# Redesigning a Helical Minibinder Against a Plant Lipid-Transfer-Type Protein

The target was a bifunctional inhibitor/plant lipid transfer protein/seed storage helical domain-containing protein from Kalanchoe fedtschenkoi, possibly shown here as a single domain of a longer protein. The binder was a minibinder of 74 residues.

Target sequence: MATQVVTLTLISCVLISIQTQEVAAQCEGQLGEVVNNCLPYINFEANPIDVPSEDCCEAFGSLDVTCACNYLTKYPKSYGNVSRKNFVYAAVDCDRAPRHGNLCGIKY

Starting binder sequence: NEDDENRVNFAKRLARRVMRDYRKKNGDKAPKKELKEAAKEAIKEYLDDGDEEFRELFRENYKEMVDELVDELA

This is the structural model for those sequences.
């Protein structure tokens, strides 16, 4: 009984893995990965002159930054601890945005 | 002014990245003079691409900012 219950649980985990193969690349999914890897640099208390780690910049590498800015502006409570200013800092530091511009409502 | 603060912070971030990259390429023992020159060149390029309002803000504080950044690295 207990052994077969464990086996069925393991089969359920495999089925969950299959659904991830069909997830199309979306700004929302990639933004979540950026937040997970970059939060120390993009939260409201982050030091404004700290440069993001290599792991954070790798996460940015696949992100559509314009899409992310639109999402953060339209749905601020989804990532309520993310500072748009610090997000722009990180995007520029990782070479994902121009050195001068207006991004996420931040003029620089 | 928030816009001025943003622009100063972006300039500092650019200079720090350029100095870090210089040390990666040339070794951790790169002379401070060379790091200072790399930082000054990066900030100057940033100022030249920016608007006149920002260049005016930076004109009188440029040398002190570069000296501070180099001292932080040391």
């Amino acid at each position: 009984m207990a052994t077969q219950v464990v086996t069925l649980t393991l089969i359920s985990c495999v089925l969950i893995s299959i659904q991830t193969q069909e997830v199309a690349a979306q700004c929302e999914g990639q933004l979540g990965e950026v937040v997970n890897n970059c939060l120390p640099y993009i939260n409201f208390e982050a030091n404004p002159i700290d440069v993001p780690s290599e792991d954070c910049c790798e996460a940015f590498g696949s992100l559509d930054v314009t899409c992310a800015c639109n999402y953060l502006t339209k749905y601020p409570k989804s990532y309520g601890n993310v500072s748009r200013k610090n997000f722009v800092y990180a995007a520029v530091d990782c070479d994902r945005a121009p050195r001068h511009g207006n991004l996420c409502g931040i003029k620089y | 002014n928030e816009d001025d603060e943003n622009r100063v912070n972006f300039a500092k971030r650019l200079a720090r990245r350029v100095m870090r990259d210089y040390r990666k390429k040339n070794g951790d023992k790169a002379p401070k003079k060379e790091l200072k020159e790399a930082a000054k060149e990066a900030i100057k390029e940033y100022l030249d691409d920016g608007d006149e309002e920002f260049r005016e803000l930076f004109r009188e504080n440029y040398k002190e900012m570069v000296d501070e950044l180099v001292d932080e690295l040391a």

The binding site on the target combined three kinds of surface. Its helices supplied Glu54, Cys57, Lys85, Tyr89, Val92 and Asp93; its strands supplied Ile106, Lys107 and Tyr108; and its loops supplied the stretch from Pro48 to Pro52, together with Arg99 and His100. The site therefore offered nonpolar and aromatic patches with charged groups of both signs close by.

The starting binder met this surface mainly through its first helix. Its Phe10 packed on the target's Val88, Tyr89, Val92 and Tyr108. Around it, the binder's Asn6 hydrogen-bonded to Lys85, Asn9 hydrogen-bonded to Tyr89, Arg13 formed a salt bridge with Asp93, and Arg17 formed one with Asp95. At the end of the second helix, Tyr46 and Asp49 met Arg99 and His100, and Gly50 followed in the loop.

Structures and outcomes alike were computed, not measured by experiment. Each variant below was compared with the working design, the best binder found up to that point.

(1) The first variant carried Asn61Gln, in the binder's third helix. If this mutation was made, the binder was predicted to bind the target about equally well, and the working design was kept. Asn61 had no steady contact with the target, and neither did Gln61. The result was consistent with a position outside the interface, where exchanging one polar amide side chain for a slightly longer one had little to act on.

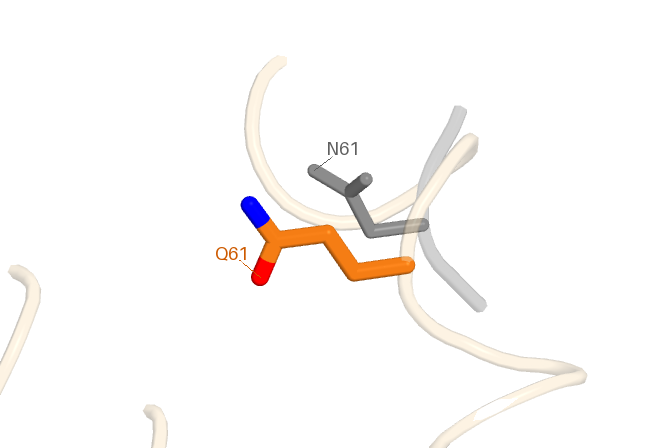
Close-up of Asn61Gln, with the old side chain gray, the new one orange and target residues to be shown in blue, though none lies close enough to be drawn. Each close-up shows one of several predicted models, with close polar atoms joined by dashes; some don't hold up in repeat predictions, and the text doesn't count them.

(2) The next variant carried Tyr46Ala, at the end of the binder's second helix. With Tyr46Ala, binding was predicted to weaken, and the mutation was not carried forward. Tyr46 had packed on the target's Arg99 and His100, and its backbone had hydrogen-bonded to His100. The model of the variant was too uncertain to show what Ala46 did instead. A likely reason for the loss was size, since alanine is too small to replace the broad packing surface of tyrosine.

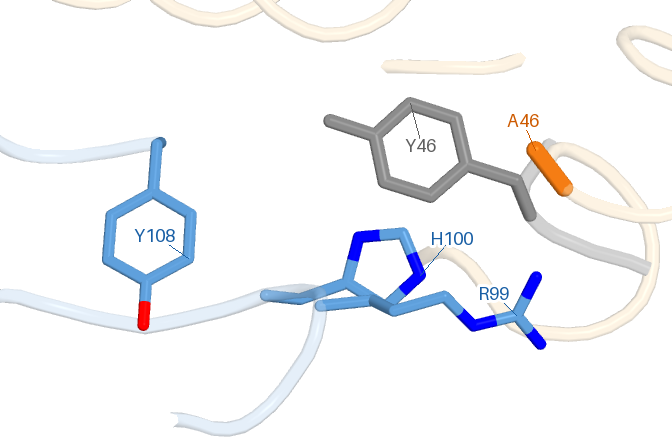
Close-up of Tyr46Ala, with the target's Arg99, His100 and Tyr108.

(3) The third variant combined Arg7Glu/Asn9Trp/Tyr46Thr. Placed in the working design, these mutations were predicted to shift binding to the target unfavorably, so none was kept. Before the change, Arg7 packed on the target's Tyr108 while lying near the like-charged Lys107, Asn9 packed on and hydrogen-bonded to Tyr89, and Tyr46 covered Arg99 and His100. The new contacts could not be read reliably. Threonine, like alanine, offers far less packing surface than tyrosine, which may have contributed, but the three effects could not be separated.

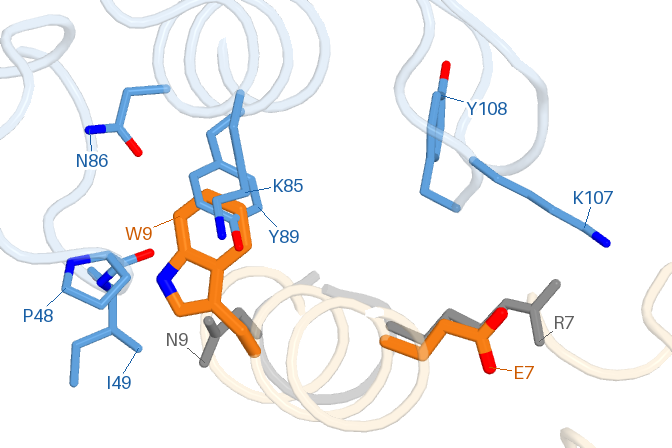
Close-up of Asn9Trp and Arg7Glu, laid onto the earlier design's pose, with the target's Pro48, Ile49, Lys85, Tyr89, Lys107 and Tyr108 among the residues drawn.

(4) This variant combined Phe10Lys/Leu14Asn in the first helix with Glu72Arg in the third. Binding after Phe10Lys/Leu14Asn/Glu72Arg was predicted to be weaker, and the working design stood. Phe10 had packed on the target's Val88, Tyr89, Val92 and Tyr108, whereas Leu14 and Glu72 had made only slight contact, with Arg99 and Ile49 respectively. No dependable picture of the replacements emerged. A charged lysine probably suited the nonpolar surface around Val88 and Val92 poorly, although the variant did not isolate that mutation.

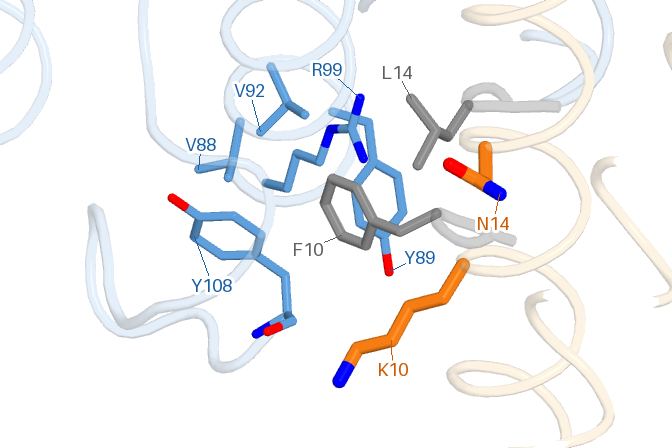
Close-up of Phe10Lys and Leu14Asn, with the target's Val88, Tyr89, Val92, Arg99 and Tyr108.

(5) Here Arg7Met/Arg20Phe/Tyr46Ser were introduced together. Following these mutations, the binder–target complex was predicted to show impaired binding, and all three were set aside. Arg7 had packed on the target's Tyr108, Arg20 on Val51, and Tyr46 on Arg99 and His100. The contacts of the new side chains remained unresolved. Serine was another small replacement at position 46, so lost packing there was a plausible part of the result, but the shares of the other two mutations were unknown.

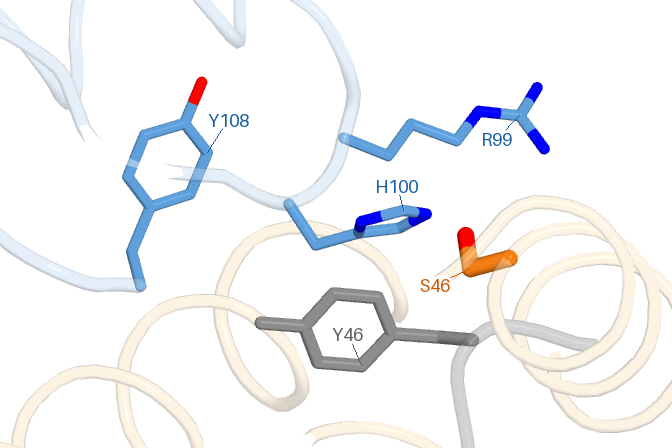
Close-up of Tyr46Ser, with the target's Arg99, His100 and Tyr108.

(6) The sixth variant carried Asp51Pro, in the loop after the second helix. If Asp51Pro went ahead, the working design was predicted to be outperformed as a binder of the target, and the mutation was carried forward. Asp51 had only grazed the target's Lys107, and Pro51 made no steady contact. Elsewhere, the binder's Arg7 no longer sat near the like-charged Lys107, while Arg17 now lay near the like-charged Arg99. These small changes did not clearly explain the gain.

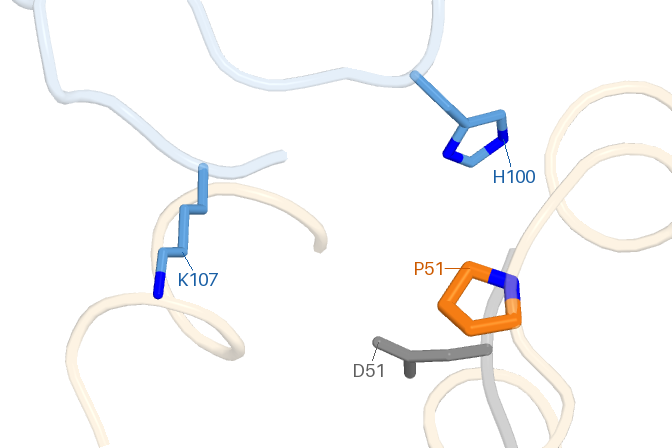
Close-up of Asp51Pro, with the target's His100 and Lys107.

(7) This variant carried Arg17His, in the first helix. If the mutation was made, the binder was predicted to bind the target worse, so Arg17 was retained. In the working design, the Arg17 side chain hydrogen-bonded to the backbone of the target's Asp93 and formed a salt bridge with Asp95, despite lying near the positive Arg99. Where His17 settled was unclear. Histidine is shorter than arginine and often uncharged, so it was probably a weaker partner for this acidic part of the target.

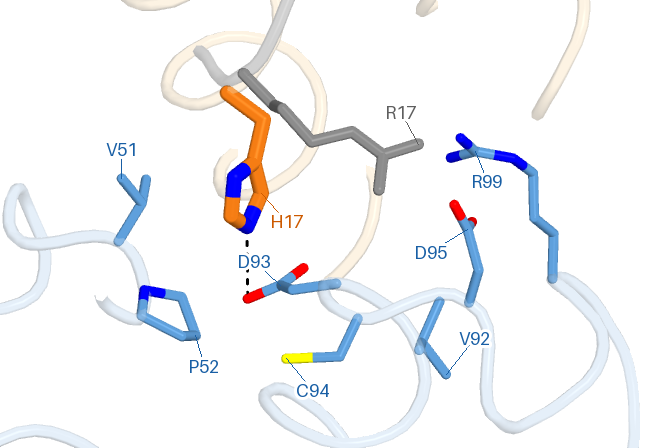
Close-up of Arg17His, with the target's Val51, Pro52, Asp93, Asp95 and Arg99 among the residues drawn.

(8) The next mutation was Phe10Tyr, at the center of the first helix's contact surface. With Phe10Tyr, binding was predicted to weaken, and Phe10 stayed in place. Phe10 packed on the target's Val88, Tyr89, Val92 and Tyr108. The model did not place Tyr10 with confidence. Tyrosine keeps the aromatic ring but adds a polar hydroxyl group, which may have been unwelcome in such nonpolar surroundings.

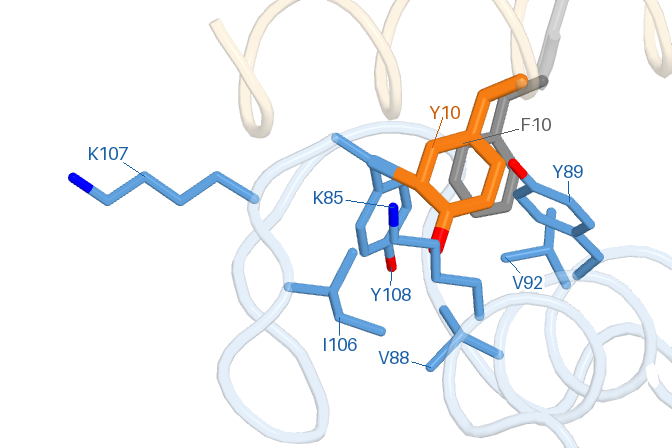
Close-up of Phe10Tyr, with the target's Val88, Tyr89, Val92 and Tyr108 among the residues drawn.

(9) This variant carried Tyr46Lys. Placed in the working design, Tyr46Lys was predicted to leave binding to the target about where it was, and it was not adopted. Tyr46 had packed on the target's Arg99 and His100 and hydrogen-bonded to His100 through its backbone. Lys46 still packed on Arg99, although the two carried like charges. In the first helix, Asn6 gained contact with Tyr89 and Asn9 with Pro48, while Asp3 lost Lys107 and Arg7 lost Tyr108. Lysine's length may have preserved enough packing to offset the unfavorable charge.

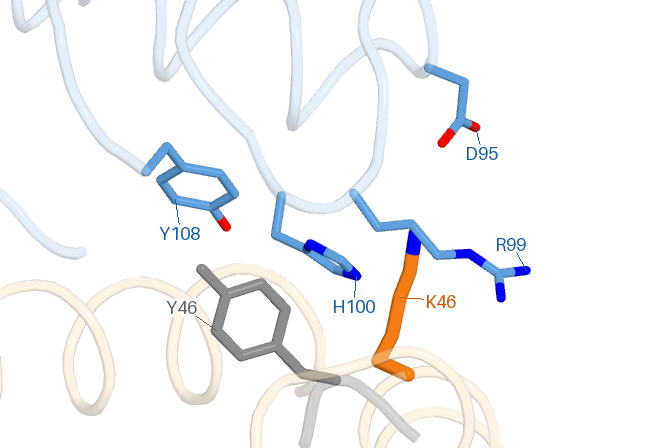
Close-up of Tyr46Lys, with the target's Asp95, Arg99, His100 and Tyr108.

(10) Three mutations in the first helix, Asn6Asp/Leu14Phe/Arg17Tyr, were combined here. Binding after Asn6Asp/Leu14Phe/Arg17Tyr was predicted to be far weaker, and the working design was unchanged. Asn6 had hydrogen-bonded to the target's Lys85 and to the backbone of Lys107, and had packed on Ile106. Leu14 had packed on Arg99, and Arg17 had paired with Asp95. The replacements could not be placed reliably. Tyrosine cannot supply arginine's positive charge to Asp95, a likely contributor, though the combination left each mutation's share open.

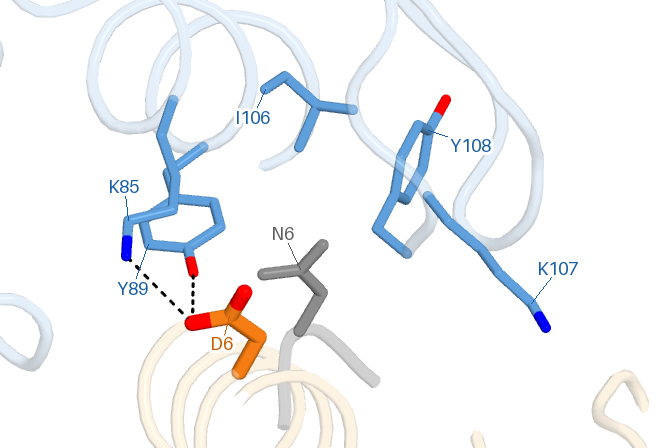
Close-up of Asn6Asp, with the target's Lys85, Tyr89, Ile106, Lys107 and Tyr108.

(11) The single mutation Arg7Trp came next. Following Arg7Trp, the binder–target complex was predicted to show impaired binding, and Arg7 was kept. Arg7 packed on the target's Tyr108, and the contacts of Trp7 were not resolved. Tryptophan could in principle stack against a tyrosine, so aromatic character alone did not predict the outcome. Its rigid bulk may have fitted poorly at this position.

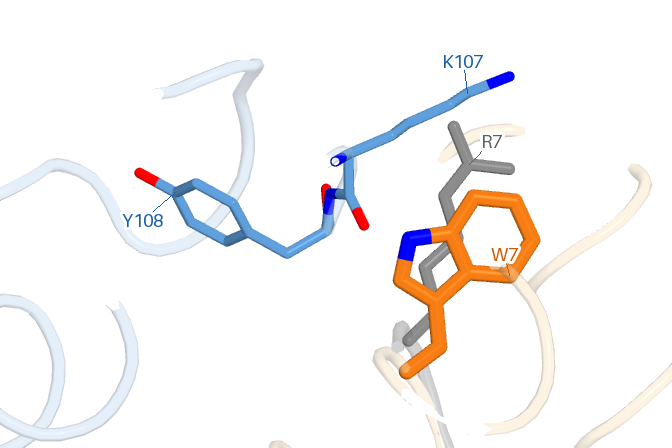
Close-up of Arg7Trp, with the target's Lys107 and Tyr108.

(12) This variant carried Asp49Glu, near the end of the second helix. If Asp49Glu went ahead, the working design was predicted to be roughly matched as a binder of the target, and it was retained. Asp49 made slight contact with the target's His100, and Glu49 did little more, touching Arg99 and His100 lightly. The mutation kept the negative charge and added only a little length, in keeping with the small effect.

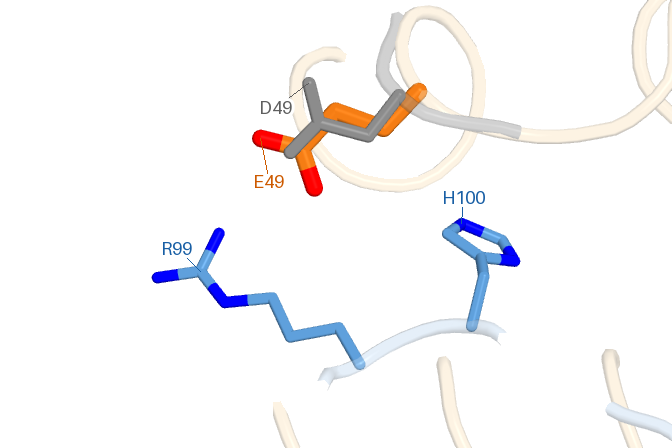
Close-up of Asp49Glu, with the target's Arg99 and His100.

(13) Asn6Leu/Arg20Val/Tyr46Gln were tested together. If these mutations were made, the binder was predicted to bind the target far worse, and none was carried forward. Asn6 had hydrogen-bonded to the target's Lys85 and to the backbone of Lys107, Arg20 had packed on Val51, and Tyr46 had packed on Arg99 and His100. The new arrangement was too uncertain to interpret. Leucine's side chain cannot form the hydrogen bonds that asparagine made, which probably hurt, but the variant did not isolate this effect.

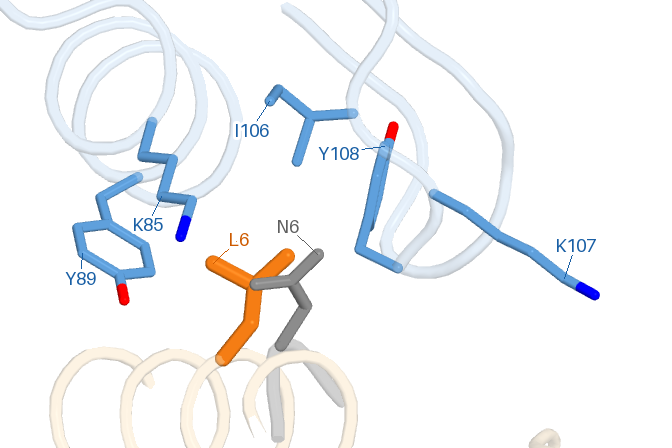
Close-up of Asn6Leu, with the target's Lys85, Tyr89, Ile106, Lys107 and Tyr108.

(14) Position 10 was now changed by Phe10Leu. With this mutation, binding was predicted to improve by a large margin, and Leu10 entered the working design. Phe10 had packed on the target's Val88, Tyr89, Val92 and Tyr108; Leu10 kept all of these except Val88. The neighboring Asn6 gained a hydrogen bond to Tyr89 and packed on Tyr89 and Tyr108, while Glu2 lost its salt bridge with Lys85. Leucine is nonpolar but smaller than phenylalanine, and it may have fitted this surface with less crowding.

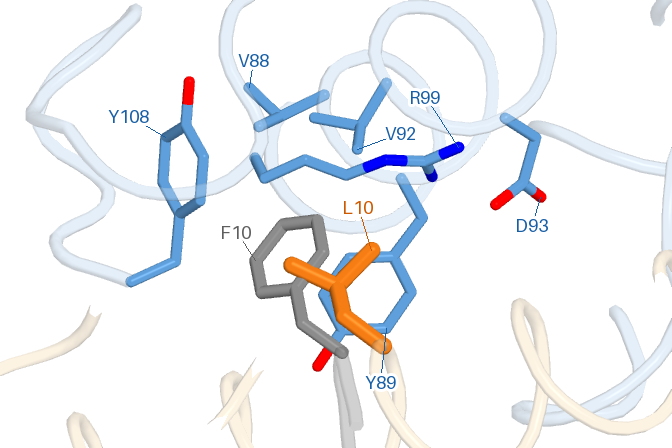
Close-up of Phe10Leu, with the target's Val88, Tyr89, Val92, Asp93, Arg99 and Tyr108.

(15) The loop mutation Gly50Gln followed. Placed in the working design, Gly50Gln was predicted to shift binding to the target favorably, and it was carried forward. The backbone of Gly50 had hydrogen-bonded to the target's His100; Gln50 instead made light contact with Arg99, His100 and Tyr108. Tyr46 also lost its packing and backbone hydrogen bond to His100. Since the clearest changes were losses, the contacts did not explain the improvement.

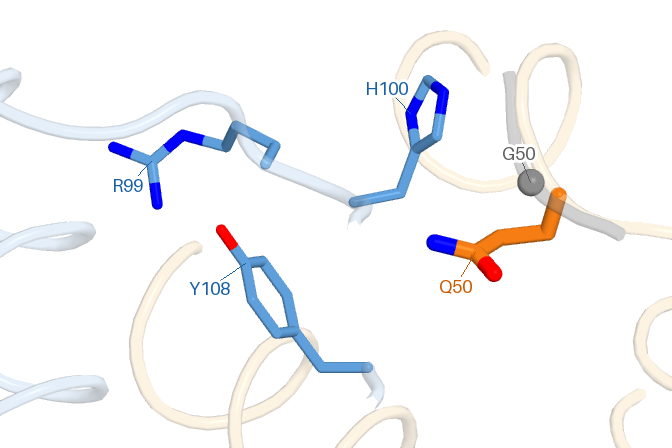
Close-up of Gly50Gln, with the target's Arg99, His100 and Tyr108.

(16) This variant combined Arg13Leu/Arg20Leu/Tyr46Phe. Binding after Arg13Leu/Arg20Leu/Tyr46Phe was predicted to be stronger, and all three became part of the working design. Arg13 had formed a salt bridge with the target's Asp93 and hydrogen bonds to the backbones of Pro48 and Asp50; Leu13 packed on Ile49, Val51, Tyr89 and Asp93. Arg20 had hydrogen-bonded to the backbone of Pro52, whereas Leu20 packed on Val51. Phe46 kept the packing on Arg99. The binder's Arg17 exchanged its salt bridge with Asp95 for one with Asp93. Better nonpolar contact with Ile49 and Val51 may have helped, but the three mutations were not separated.

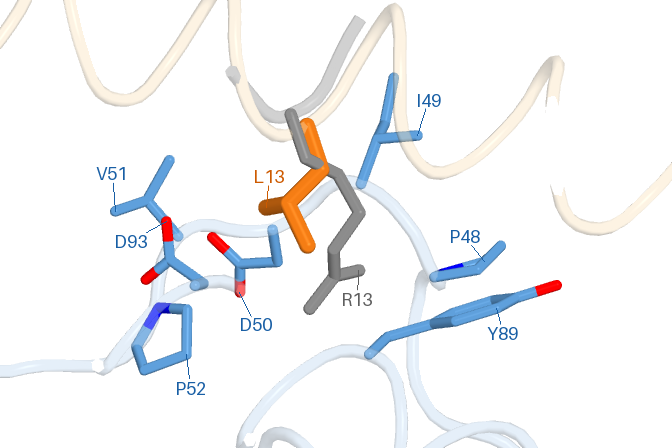
Close-up of Arg13Leu, with the target's Pro48, Ile49, Asp50, Val51, Pro52, Tyr89 and Asp93.

(17) The next variant carried Asp49Phe. Following Asp49Phe, the binder–target complex was predicted to show essentially unchanged binding, and Asp49 remained. Asp49 had packed on the target's His100, while Phe49 packed on Arg99, and the neighboring Gln50 gained a hydrogen bond to His100. One modest set of contacts seemed to replace another, with no clear net benefit from the larger aromatic side chain.

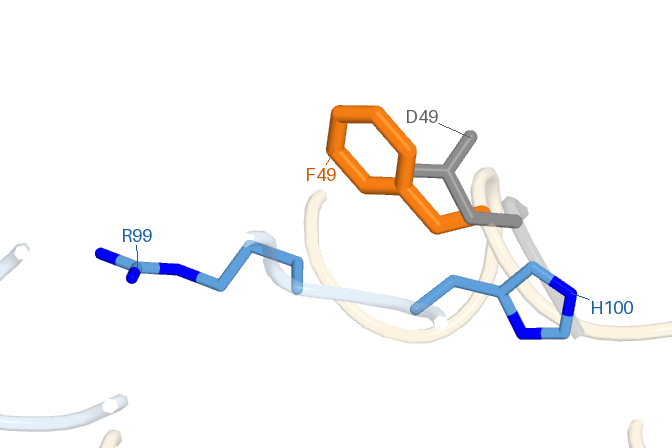
Close-up of Asp49Phe, with the target's Arg99 and His100.

(18) This variant carried Asn6Tyr. If Asn6Tyr went ahead, the working design was predicted to be by far the better binder of the target, so Asn6 was kept. Asn6 hydrogen-bonded to the target's Tyr89 and to the backbone of Lys107, and it packed on Tyr89 and Tyr108. Tyr6 packed more widely, reaching Lys85, Val88 and Ile106 as well, and hydrogen-bonded to the backbone of Tyr89. Broader packing did not compensate; the loss of asparagine's compact polar contacts was a possible reason.

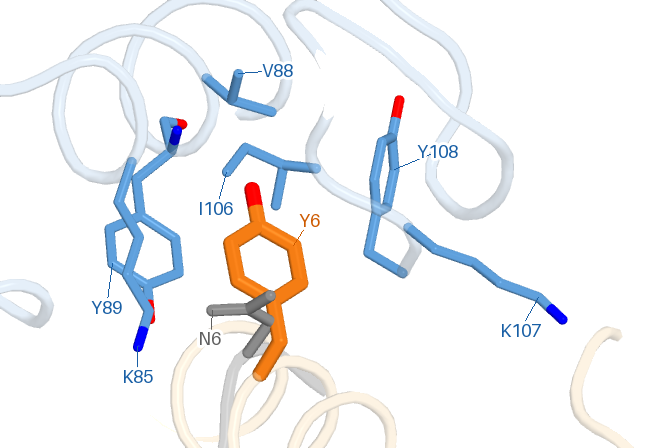
Close-up of Asn6Tyr, with the target's Lys85, Val88, Tyr89, Ile106, Lys107 and Tyr108.

The best design overall was the one formed at variant 16. It combined Phe10Leu, Arg13Leu, Arg20Leu, Tyr46Phe, Gly50Gln and Asp51Pro, and it was predicted to bind far better than the starting binder, with a confidently modelled interface.

Final binder sequence: NEDDENRVNLAKLLARRVMLDYRKKNGDKAPKKELKEAAKEAIKEFLDDQPEEFRELFRENYKEMVDELVDELA

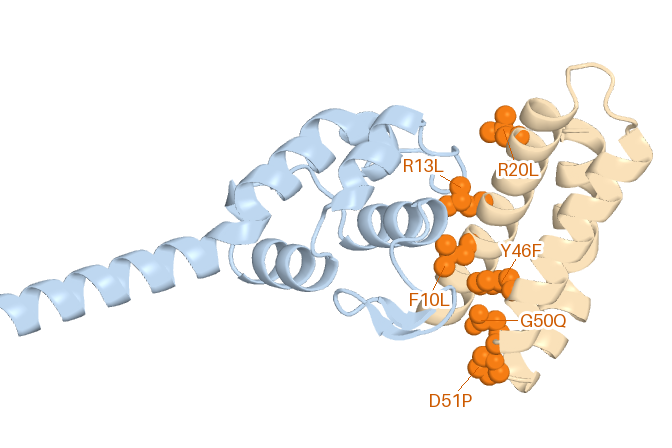
The whole final complex, with the target pale blue, the binder pale orange and the side chains that differ from the start shown as orange spheres.

For this target, the predictions favored a binder whose first helix carries most of the interface. At position 10, they favored leucine, a medium-sized nonpolar side chain, against Tyr89, Val92 and Tyr108; tyrosine did worse, as did a combination containing lysine. At position 6, they favored compact, polar asparagine, while tyrosine was strongly disfavored and aspartate and leucine appeared only in combinations that fared far worse. Arginine was the best choice tried at position 7, beside Tyr108, and at position 17, where its positive charge can meet Asp93 or Asp95. Leucines at positions 13 and 20 suited the nonpolar surface of Ile49 and Val51, although they were tested only together and alongside Tyr46Phe.

Position 46 called for a side chain able to pack on Arg99. Phenylalanine was present in the best design and lysine roughly matched tyrosine, but alanine was too small. In the loop, glutamine at position 50 and proline at position 51 were favored for reasons the contacts left unclear. Positions 49 and 61 tolerated the changes tried. The main things to avoid were polar or charged groups against the nonpolar patch at position 10, loss of the positive charge at position 17, and added bulk at positions 6 and 7.